The target is a helix-turn-helix domain-containing protein from Stenotrophomonas.

Target sequence: MLTEFGKALRKLRIDFSLTLGGLGELLGVSAAFLSAVETGRKPVPSNLLAKLQSQLPIGQETLRSLEVAAAKQMNEVVVGLGSQRNDRARELAVAFARRFDTMDAEEVEKMFAQLDKLK

Starting antibody Fv: VH: EVQLVQSGAEVKKPGSSVKVSCKASGGSLRRSAISWVRQAPGQGLEWMGGILPVEDITNYAQKFQGRVTITADESTSTAYMELSSLRSEDTAVYYCARAYLGSSPTYHLFFSWGQGTLVTVSS VL: NFMLTQPHSVSESPGKTVTISCTRSSGSIGSRHVYWYQQRPGSAPTTVIYRDNERPSGVPDRFSGSIDSSSNSASLTISGLKTEDEADYYCQSHERGLFNMVFGGGTKLTVL

Co-folded model of the target and the binder:
């Protein structure tokens, strides 16, 4: 039985004519691991979508649908700070992480609204 | 930087075959998507087919199905396109294009092009 | 199966801005990356835009790419036109797989 992300990932790899083994080789992971992600036995790794985007010509609409499905199967999201030289931005990331798991639905929707404005 | 060097120009008679080579440097041919594209004089780019060595699969444009064979030799980092039953309409410049599918962030998924191989089909 | 439609030609004066459209006939333009190639007479194509809006090293930032979902199209925009930009420009996407390329018909850019 495939999760929502698992269905999306399988469709993607079939669309690109990739087996689990072939996709695993390109992504640097085992076929068994990808199978476990597809079936929900493993969470979606935080860097998997970035790897997919860098290795496959998936368009932005497809990437966004994968992100939505993946969010339902992630234990964590990692924000890398190594390239960020703005100390206030680094402070913001830490403050956001402290507050995230206690945000209520109203606060979440306000944050989505703010992110949409950043376009 | 990826470089693709193709075999030299050829003059062929109708009914014969041509085999064009494309040697890649930089990165693994196994981790490449290789496409063959031709351009008749004064015309646009026309996809002929391609090969994905990691899965050992090929696919051909319907127009060329049955006349084109695309192969890859990973040991020499060389891809080949053979077009049979040549006609005067097959006179074109033939390009290979390679997208490297590496996990390194310095390799981007975009096509690099060979210099082209002119194939002239005349009686 | 889909087609990519480009205008046959565009022209504009040096220093000005030109936009070349690439319209997809069926399916979403945003489902796969769009690539743009420049081809000068007698030369092989070279990539000027990949992954919709990214530039390879060495391509000036006056070249930009965009996607417009509402018109189901991609665009190549060249600002600050130079005479060296005079070339044929092709858009390209993938139908299925990693190597099944679909090309637009090409656009001849003339810089007058």
């Amino acid at each position: 039985m495939l999760t929502e992300f698992g269905k999306a990932l399988r469709k993607l790899r079939i669309d690109f004519s990739l087996t689990l083994g072939g996709l695993g080789e390109l992504l640097g992971v085992s076929a068994a691991f990808l199978s476990a992600v597809e079936t929900g036995r493993k969470p979606v790794p935080s860097n998997l979508l970035a790897k997919l985007q860098s290795q496959l010509p998936i368009g932005q609409e497809t990437l966004r649908s994968l992100e939505v499905a993946a969010a339902k199967q992630m234990n964590e999201v990692v924000v890398g700070l190594g390239s960020q030289r703005n100390d206030r931005a680094r402070e913001l990331a830490v403050a956001f992480a402290r507050r995230f798991d206690t945000m209520d639905a109203e606060e979440v929707e306000k944050m989505f609204a703010q992110l949409d404005k950043l376009k | 930087e990826v470089q693709l060097v193709q075999s030299g120009a050829e003059v062929k008679k109708p009914g014969s075959s041509v085999k064009v080579s494309c040697k890649a440097s930089g990165g693994s041919l196994r981790r490449s998507a290789i496409s063959w594209v031709r351009q008749a004089p004064g015309q646009g780019l026309e996809w002929m087919g391609g090969i994905l060595p990691v899965e050992d699969i090929t696919n051909y444009a319907q127009k060329f199905q049955g006349r084109v064979t695309i192969t890859a030799d990973e040991s020499t980092s060389t891809a080949y396109m053979e077009l049979s039953s040549l006609r005067s309409e097959d006179t074109a410049v033939y390009y290979c294009a390679r997208a490297y599918l590496g996990s390194s962030p310095t390799y981007h998924l975009f096509f690099s092009w060979g210099q082209g191989t002119l194939v002239t089909v005349s009686s | 199966n889909f087609m990519l439609t480009q205008p046959h030609s565009v022209s504009e004066s040096p220093g000005k801005t030109v936009t070349i459209s690439c319209t997809r006939s069926s399916g979403s333009i945003g489902s796969r990356h769009v690539y743009w190639y420049q081809q000068r007479p007698g030369s092989a194509p070279t990539t000027v835009i990949y992954r919709d809006n990214e530039r390879p090293s060495g391509v000036p930032d006056r070249f930009s790419g965009s996607i417009d979902s509402s018109s189901n199209s991609a665009s190549l925009t060249i600002s600050g036109l130079k005479t060296e930009d005079e070339a044929d420009y092709y858009c390209q996407s993938h139908e299925r797989g990693l190597f099944n390329m679909v090309f637009g018909g090409g656009t001849k850019l003339t810089v007058l």

Every structure and binding outcome here is a computed prediction, and none has been measured.

We begin with H:G102E + L:S28D, which is predicted to weaken binding. (H: and L: mark the antibody's heavy and light chains, each numbered sequentially; unprefixed residues are the target's.) In the starting design, the backbone of H:G102 hydrogen-bonds to Q55, and L:S28 hydrogen-bonds to E61. The variant cannot be placed reliably on the target, so we can only infer that glutamate crowds the glycine's site, or that aspartate repels E61. The start remains our working design.

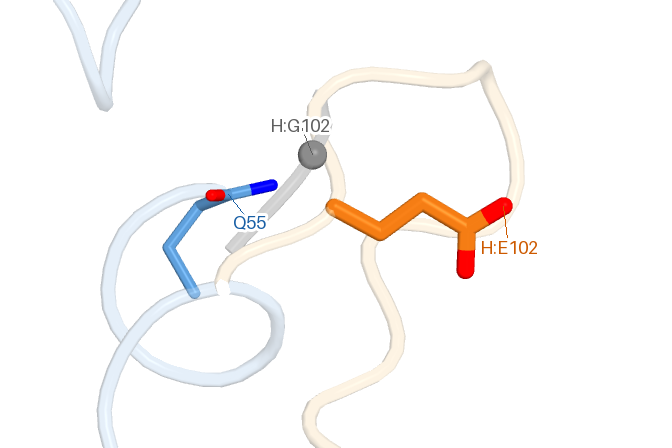
H:G102E beside Q55, with the old side chain in gray, the new one in orange and the target in blue. In every panel, a dashed line is a polar contact in that particular model; the discussion ignores those that don't recur across predictions.

With H:R30F + H:L52Y + L:L98W, predicted affinity is lower. H:R30 normally forms a salt bridge with E25, H:L52 grazes F16, S17 and L18, and L:L98 nestles against F16, L56 and P57. The new contacts are uncertain, but phenylalanine cannot keep the salt bridge, and tryptophan may be too bulky for the leucine's hydrophobic patch.

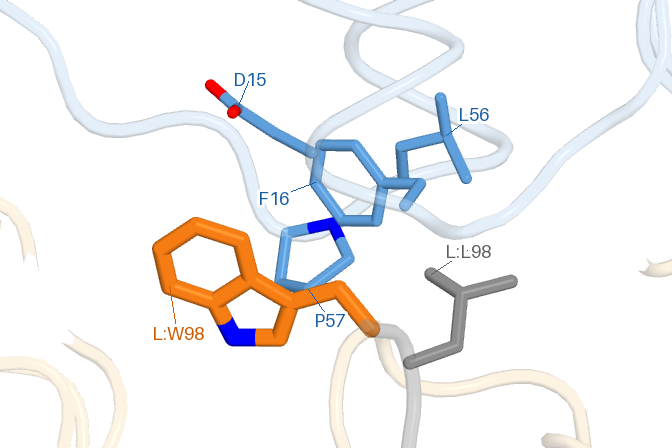
L:L98W with the target's D15, F16, L56 and P57.

H:S103M + L:S31T + L:G97R is predicted to be deleterious. H:S103 is peripheral, but the backbone of L:S31 hydrogen-bonds to G59 and T62, and that of L:G97 to D15. No dependable structure emerges for the variant. Larger side chains could disturb these close backbone approaches, though we cannot single out a mutation.

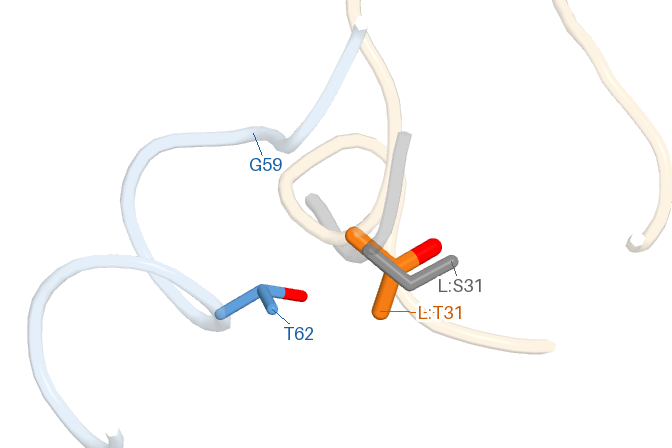
L:S31T near G59 and T62.

The pair L:S31I + L:D52L is predicted to bind more weakly. L:D52 only brushes Q60 in the working design, whereas L:S31 makes the backbone bonds we just met. Isoleucine, like threonine, branches near the backbone and might strain this loop, but the variant's placement is too uncertain to tell.

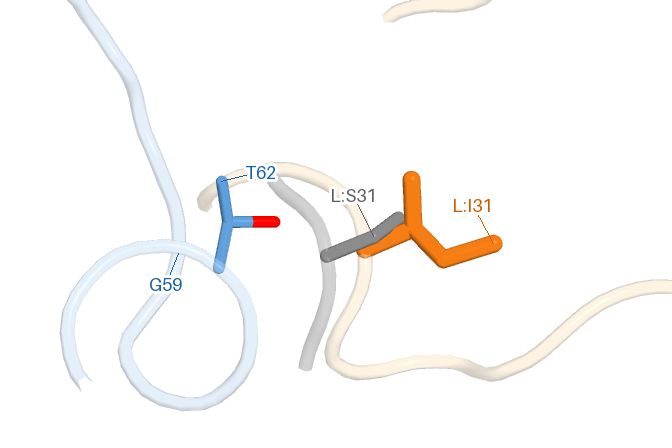
L:S31I near G59 and T62, with the variant overlaid on the working design's pose.

For H:R31H + L:H33Q + L:L98K, the prediction is weaker binding. H:R31 ordinarily hydrogen-bonds to the backbone of E25 and L26, L:H33 sits against P57 and I58, and L:L98 occupies its hydrophobic patch. Without a trustworthy new arrangement, plausible explanations include histidine's shorter reach and the cost of putting a charged lysine among nonpolar residues.

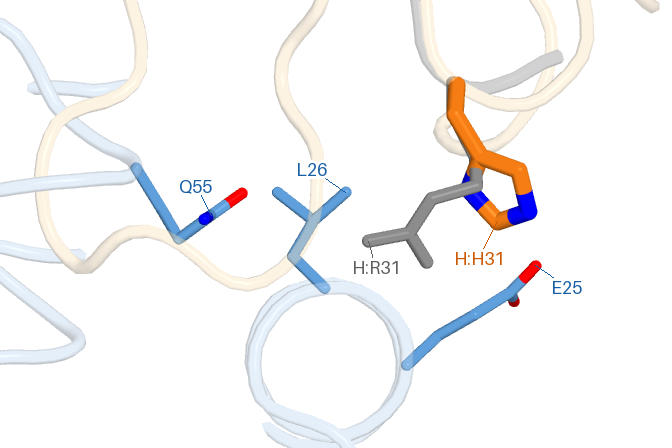
H:R31H with E25, L26 and Q55, the variant superimposed on the working design's pose.

L:H33D, in the light chain's first binding loop, is predicted to strengthen binding. Aspartate keeps the histidine's backbone hydrogen bond and packing with P57, while giving up both packing and a hydrogen bond with I58. Those losses do not explain a gain; perhaps a smaller residue simply fits better against this target loop. This variant becomes the working design.

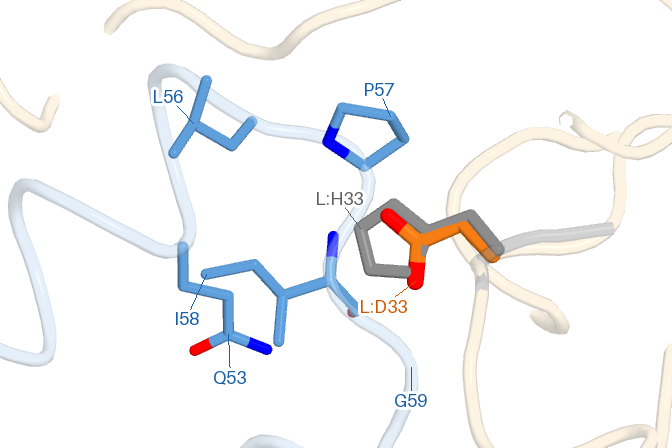
L:H33D beside Q53 and the target loop from L56 to G59.

H:R30A + L:R96Y is predicted to bind far more weakly. In the working design both arginines form salt bridges, H:R30 with E25 and L:R96 with D15. The variant has no reliable bound geometry, and neither replacement carries a charge. That suggests at least one of these pairings matters a good deal.

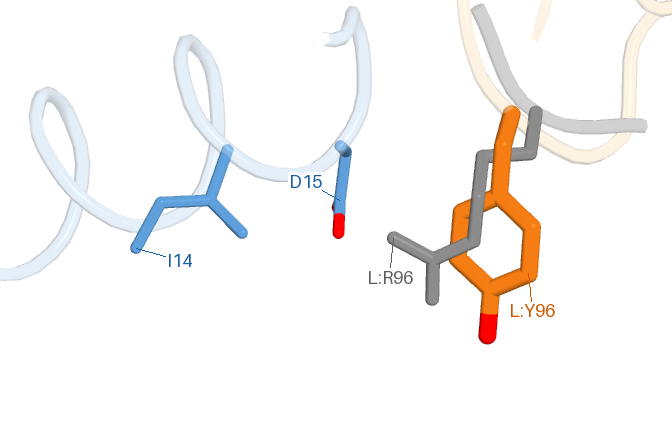
L:R96Y next to I14 and D15.

Predicted affinity is lower for H:Y107I + L:D52E + L:G97K. Heavy position 107 stays at the fringe of S54, and L:E52 gains packing with G59 and Q60 and hydrogen bonds to Q60. L:K97, however, loses the glycine's backbone bond to D15 and only skims D15 and S17. Both variants that replace this glycine fare worse, so its backbone bond may outweigh the added contacts.

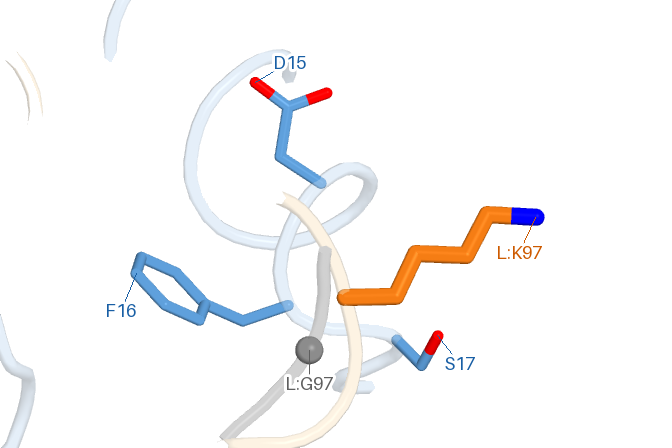
L:G97K with D15, F16 and S17.

H:L101F + L:R32L + L:D33A is predicted to be beneficial. Each position keeps its partner: H:F101 lies against L26, L:L32 against F16, and L:A33 retains the packing and backbone bond with P57. Elsewhere, L:L98 gains contact with L18. All three partners are nonpolar, so a more hydrophobic, less charged surface probably suits them, although we cannot divide the credit. We carry all three mutations forward.

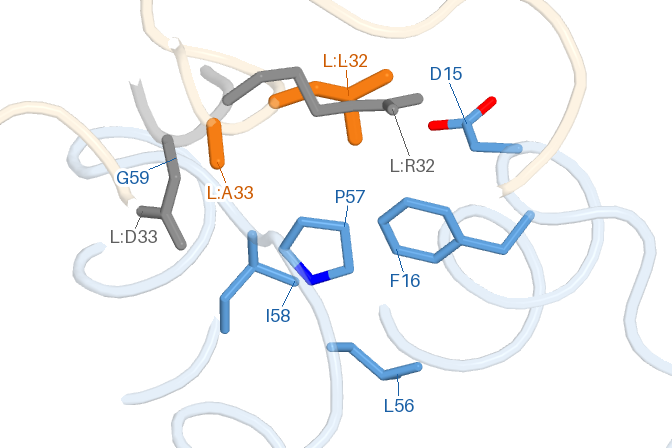
L:R32L and L:D33A with D15, F16 and the loop from L56 to G59.

H:R31N + L:A33F is predicted to weaken binding sharply. The working design has H:R31 bonded to the backbone of E25 and L26, and L:A33 close against P57; where their replacements sit is unresolved. Asparagine may be too short to make the arginine's bonds, and phenylalanine may be too large to let the two backbones meet at P57.

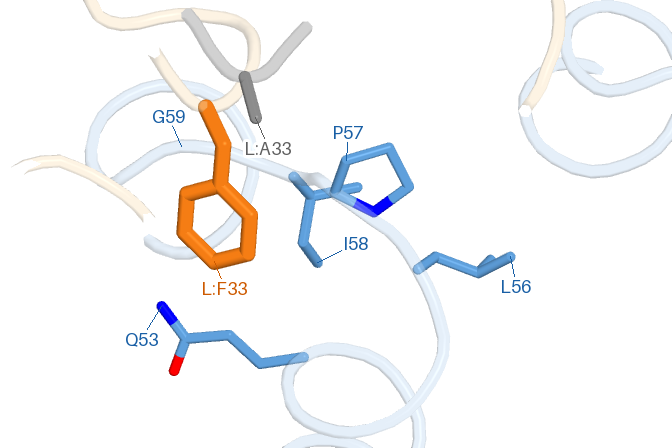
L:A33F with Q53 and the loop around P57.

L:A33S is predicted to be neutral. Serine preserves both interactions with P57 and adds a hydrogen bond to the backbone of I58, while L:Y35 loses its contact with P57. These changes may cancel, and either small side chain seems acceptable. The working design keeps alanine.

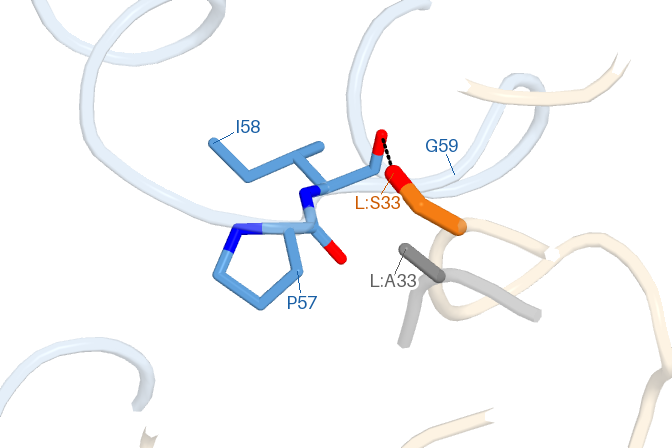
L:A33S beside P57, I58 and G59.

The combination H:E55T + H:I57H is predicted to be deleterious. H:E55 rests against L18 and T19, hydrogen-bonding to the side chain of T19 and the backbone of T19 and G22. Threonine still touches L18 but bonds to the backbone of S17 instead. H:H57 packs and hydrogen-bonds with S17, which isoleucine hardly reaches. Elsewhere, H:V54 picks up G22 and H:F101 picks up Q55, while L:L98 loses L18. The gains apparently fail to replace the glutamate's network.

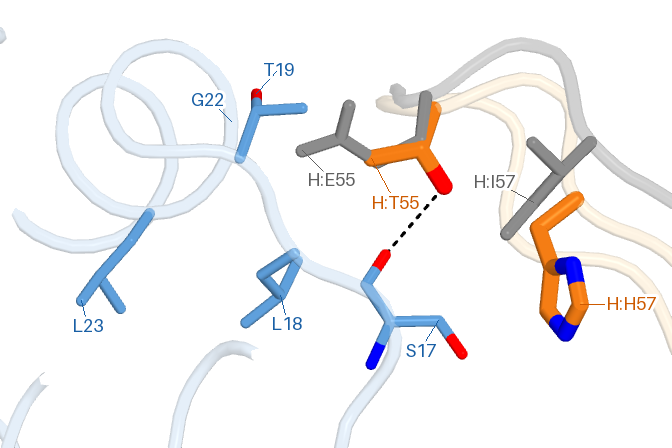
H:E55T + H:I57H with S17, L18, T19, G22 and L23.

L:S31G leaves predicted affinity about the same. Glycine makes the same backbone hydrogen bonds to G59 and T62 as serine, so the side chain appears dispensable. That is compatible with our suspicion about branched residues here, since removing a side chain is different from enlarging it. Serine stays in the working design.

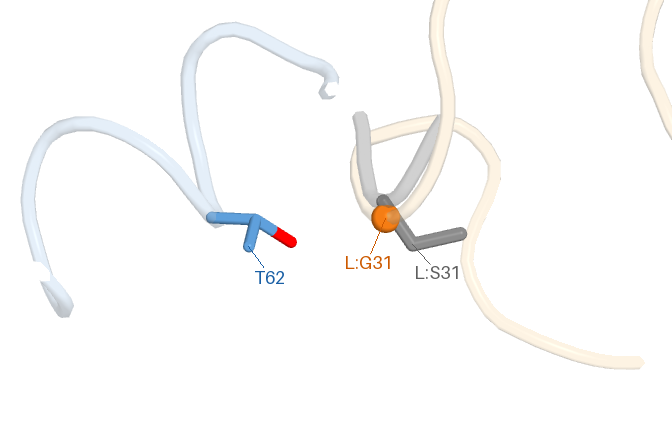
L:S31G next to T62.

With H:E55H + H:F101Y, the antibody is predicted to bind more weakly. Histidine trades the glutamate's network around T19 for packing with G22 and E25 and a hydrogen bond to E25. Meanwhile H:R30 loses its packing and salt bridge with E25, and H:R31 its bond to that residue's backbone. H:Y101 keeps L26 and adds Q55. The histidine looks the likelier cause, though it is not tested alone.

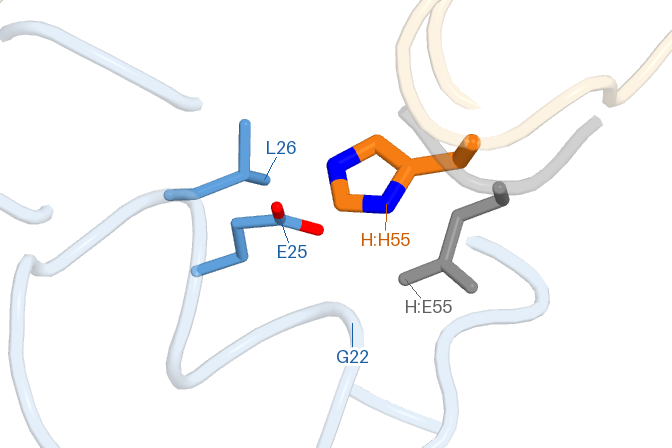
H:E55H with G22, E25 and L26, the earlier binder overlaid on the variant's pose.

H:V54I + L:L32Y is predicted to bind more tightly. Where valine touches E25, the longer isoleucine spans G22, E25 and L26 along a target helix. L:Y32 keeps the contact with F16, now pairing two aromatic residues. H:F101 gains Q55, and H:R30 loses its packing with E25 but retains the salt bridge. Fuller packing at either mutated site could explain the gain, and both mutations are kept.

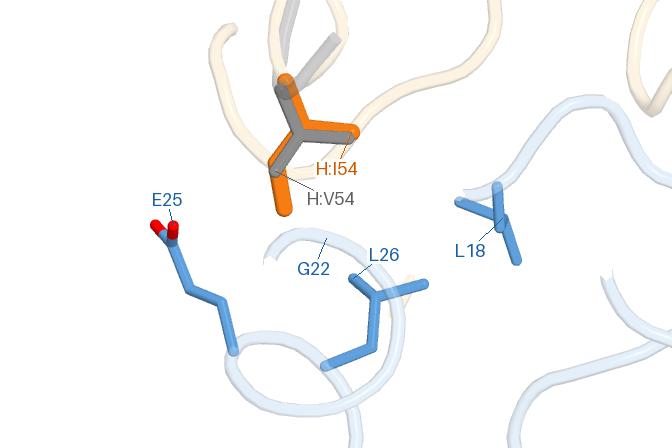
H:V54I with L18, G22, E25 and L26.

That variant is the best of the series, differing from the start by H:V54I + H:L101F + L:R32Y + L:H33A. Its predicted affinity is far higher than the start's, and its interface is modelled with moderate confidence.

Final design: VH: EVQLVQSGAEVKKPGSSVKVSCKASGGSLRRSAISWVRQAPGQGLEWMGGILPIEDITNYAQKFQGRVTITADESTSTAYMELSSLRSEDTAVYYCARAYFGSSPTYHLFFSWGQGTLVTVSS VL: NFMLTQPHSVSESPGKTVTISCTRSSGSIGSYAVYWYQQRPGSAPTTVIYRDNERPSGVPDRFSGSIDSSSNSASLTISGLKTEDEADYYCQSHERGLFNMVFGGGTKLTVL

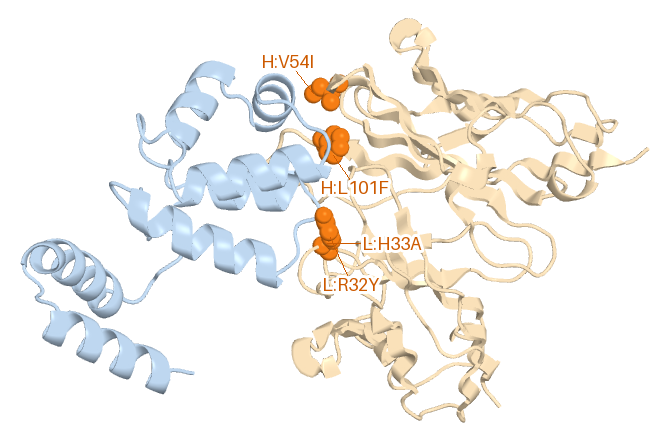
The whole final complex, with the target pale blue, the binder pale orange and the side chains that differ from the start as orange spheres.

So what does this target want from a binder? Along the helix bearing G22, E25 and L26, the predictions favor generous hydrophobic packing, as from H:I54 and H:F101. They also favor long polar side chains around it: H:E55 for the hydrogen bonds at T19 and G22, H:R30 for the charge of E25, and H:R31 for the backbone of E25 and L26. On the light chain, they favor L:R96 opposite D15, an uncharged residue such as L:Y32 against F16, and L:L98 among F16, L18, L56 and P57.

Where the binder's backbone makes the hydrogen bonds, the predictions favor small residues: alanine or serine at L:33, serine or glycine at L:31, and glycine at L:97 and H:102. They argue against adding bulk at those sites, removing the arginines at H:30, H:31 and L:96, replacing H:E55, or putting a charge or a large ring at L:98. Those cautions all come from combined mutations, so the share of any one position remains an inference.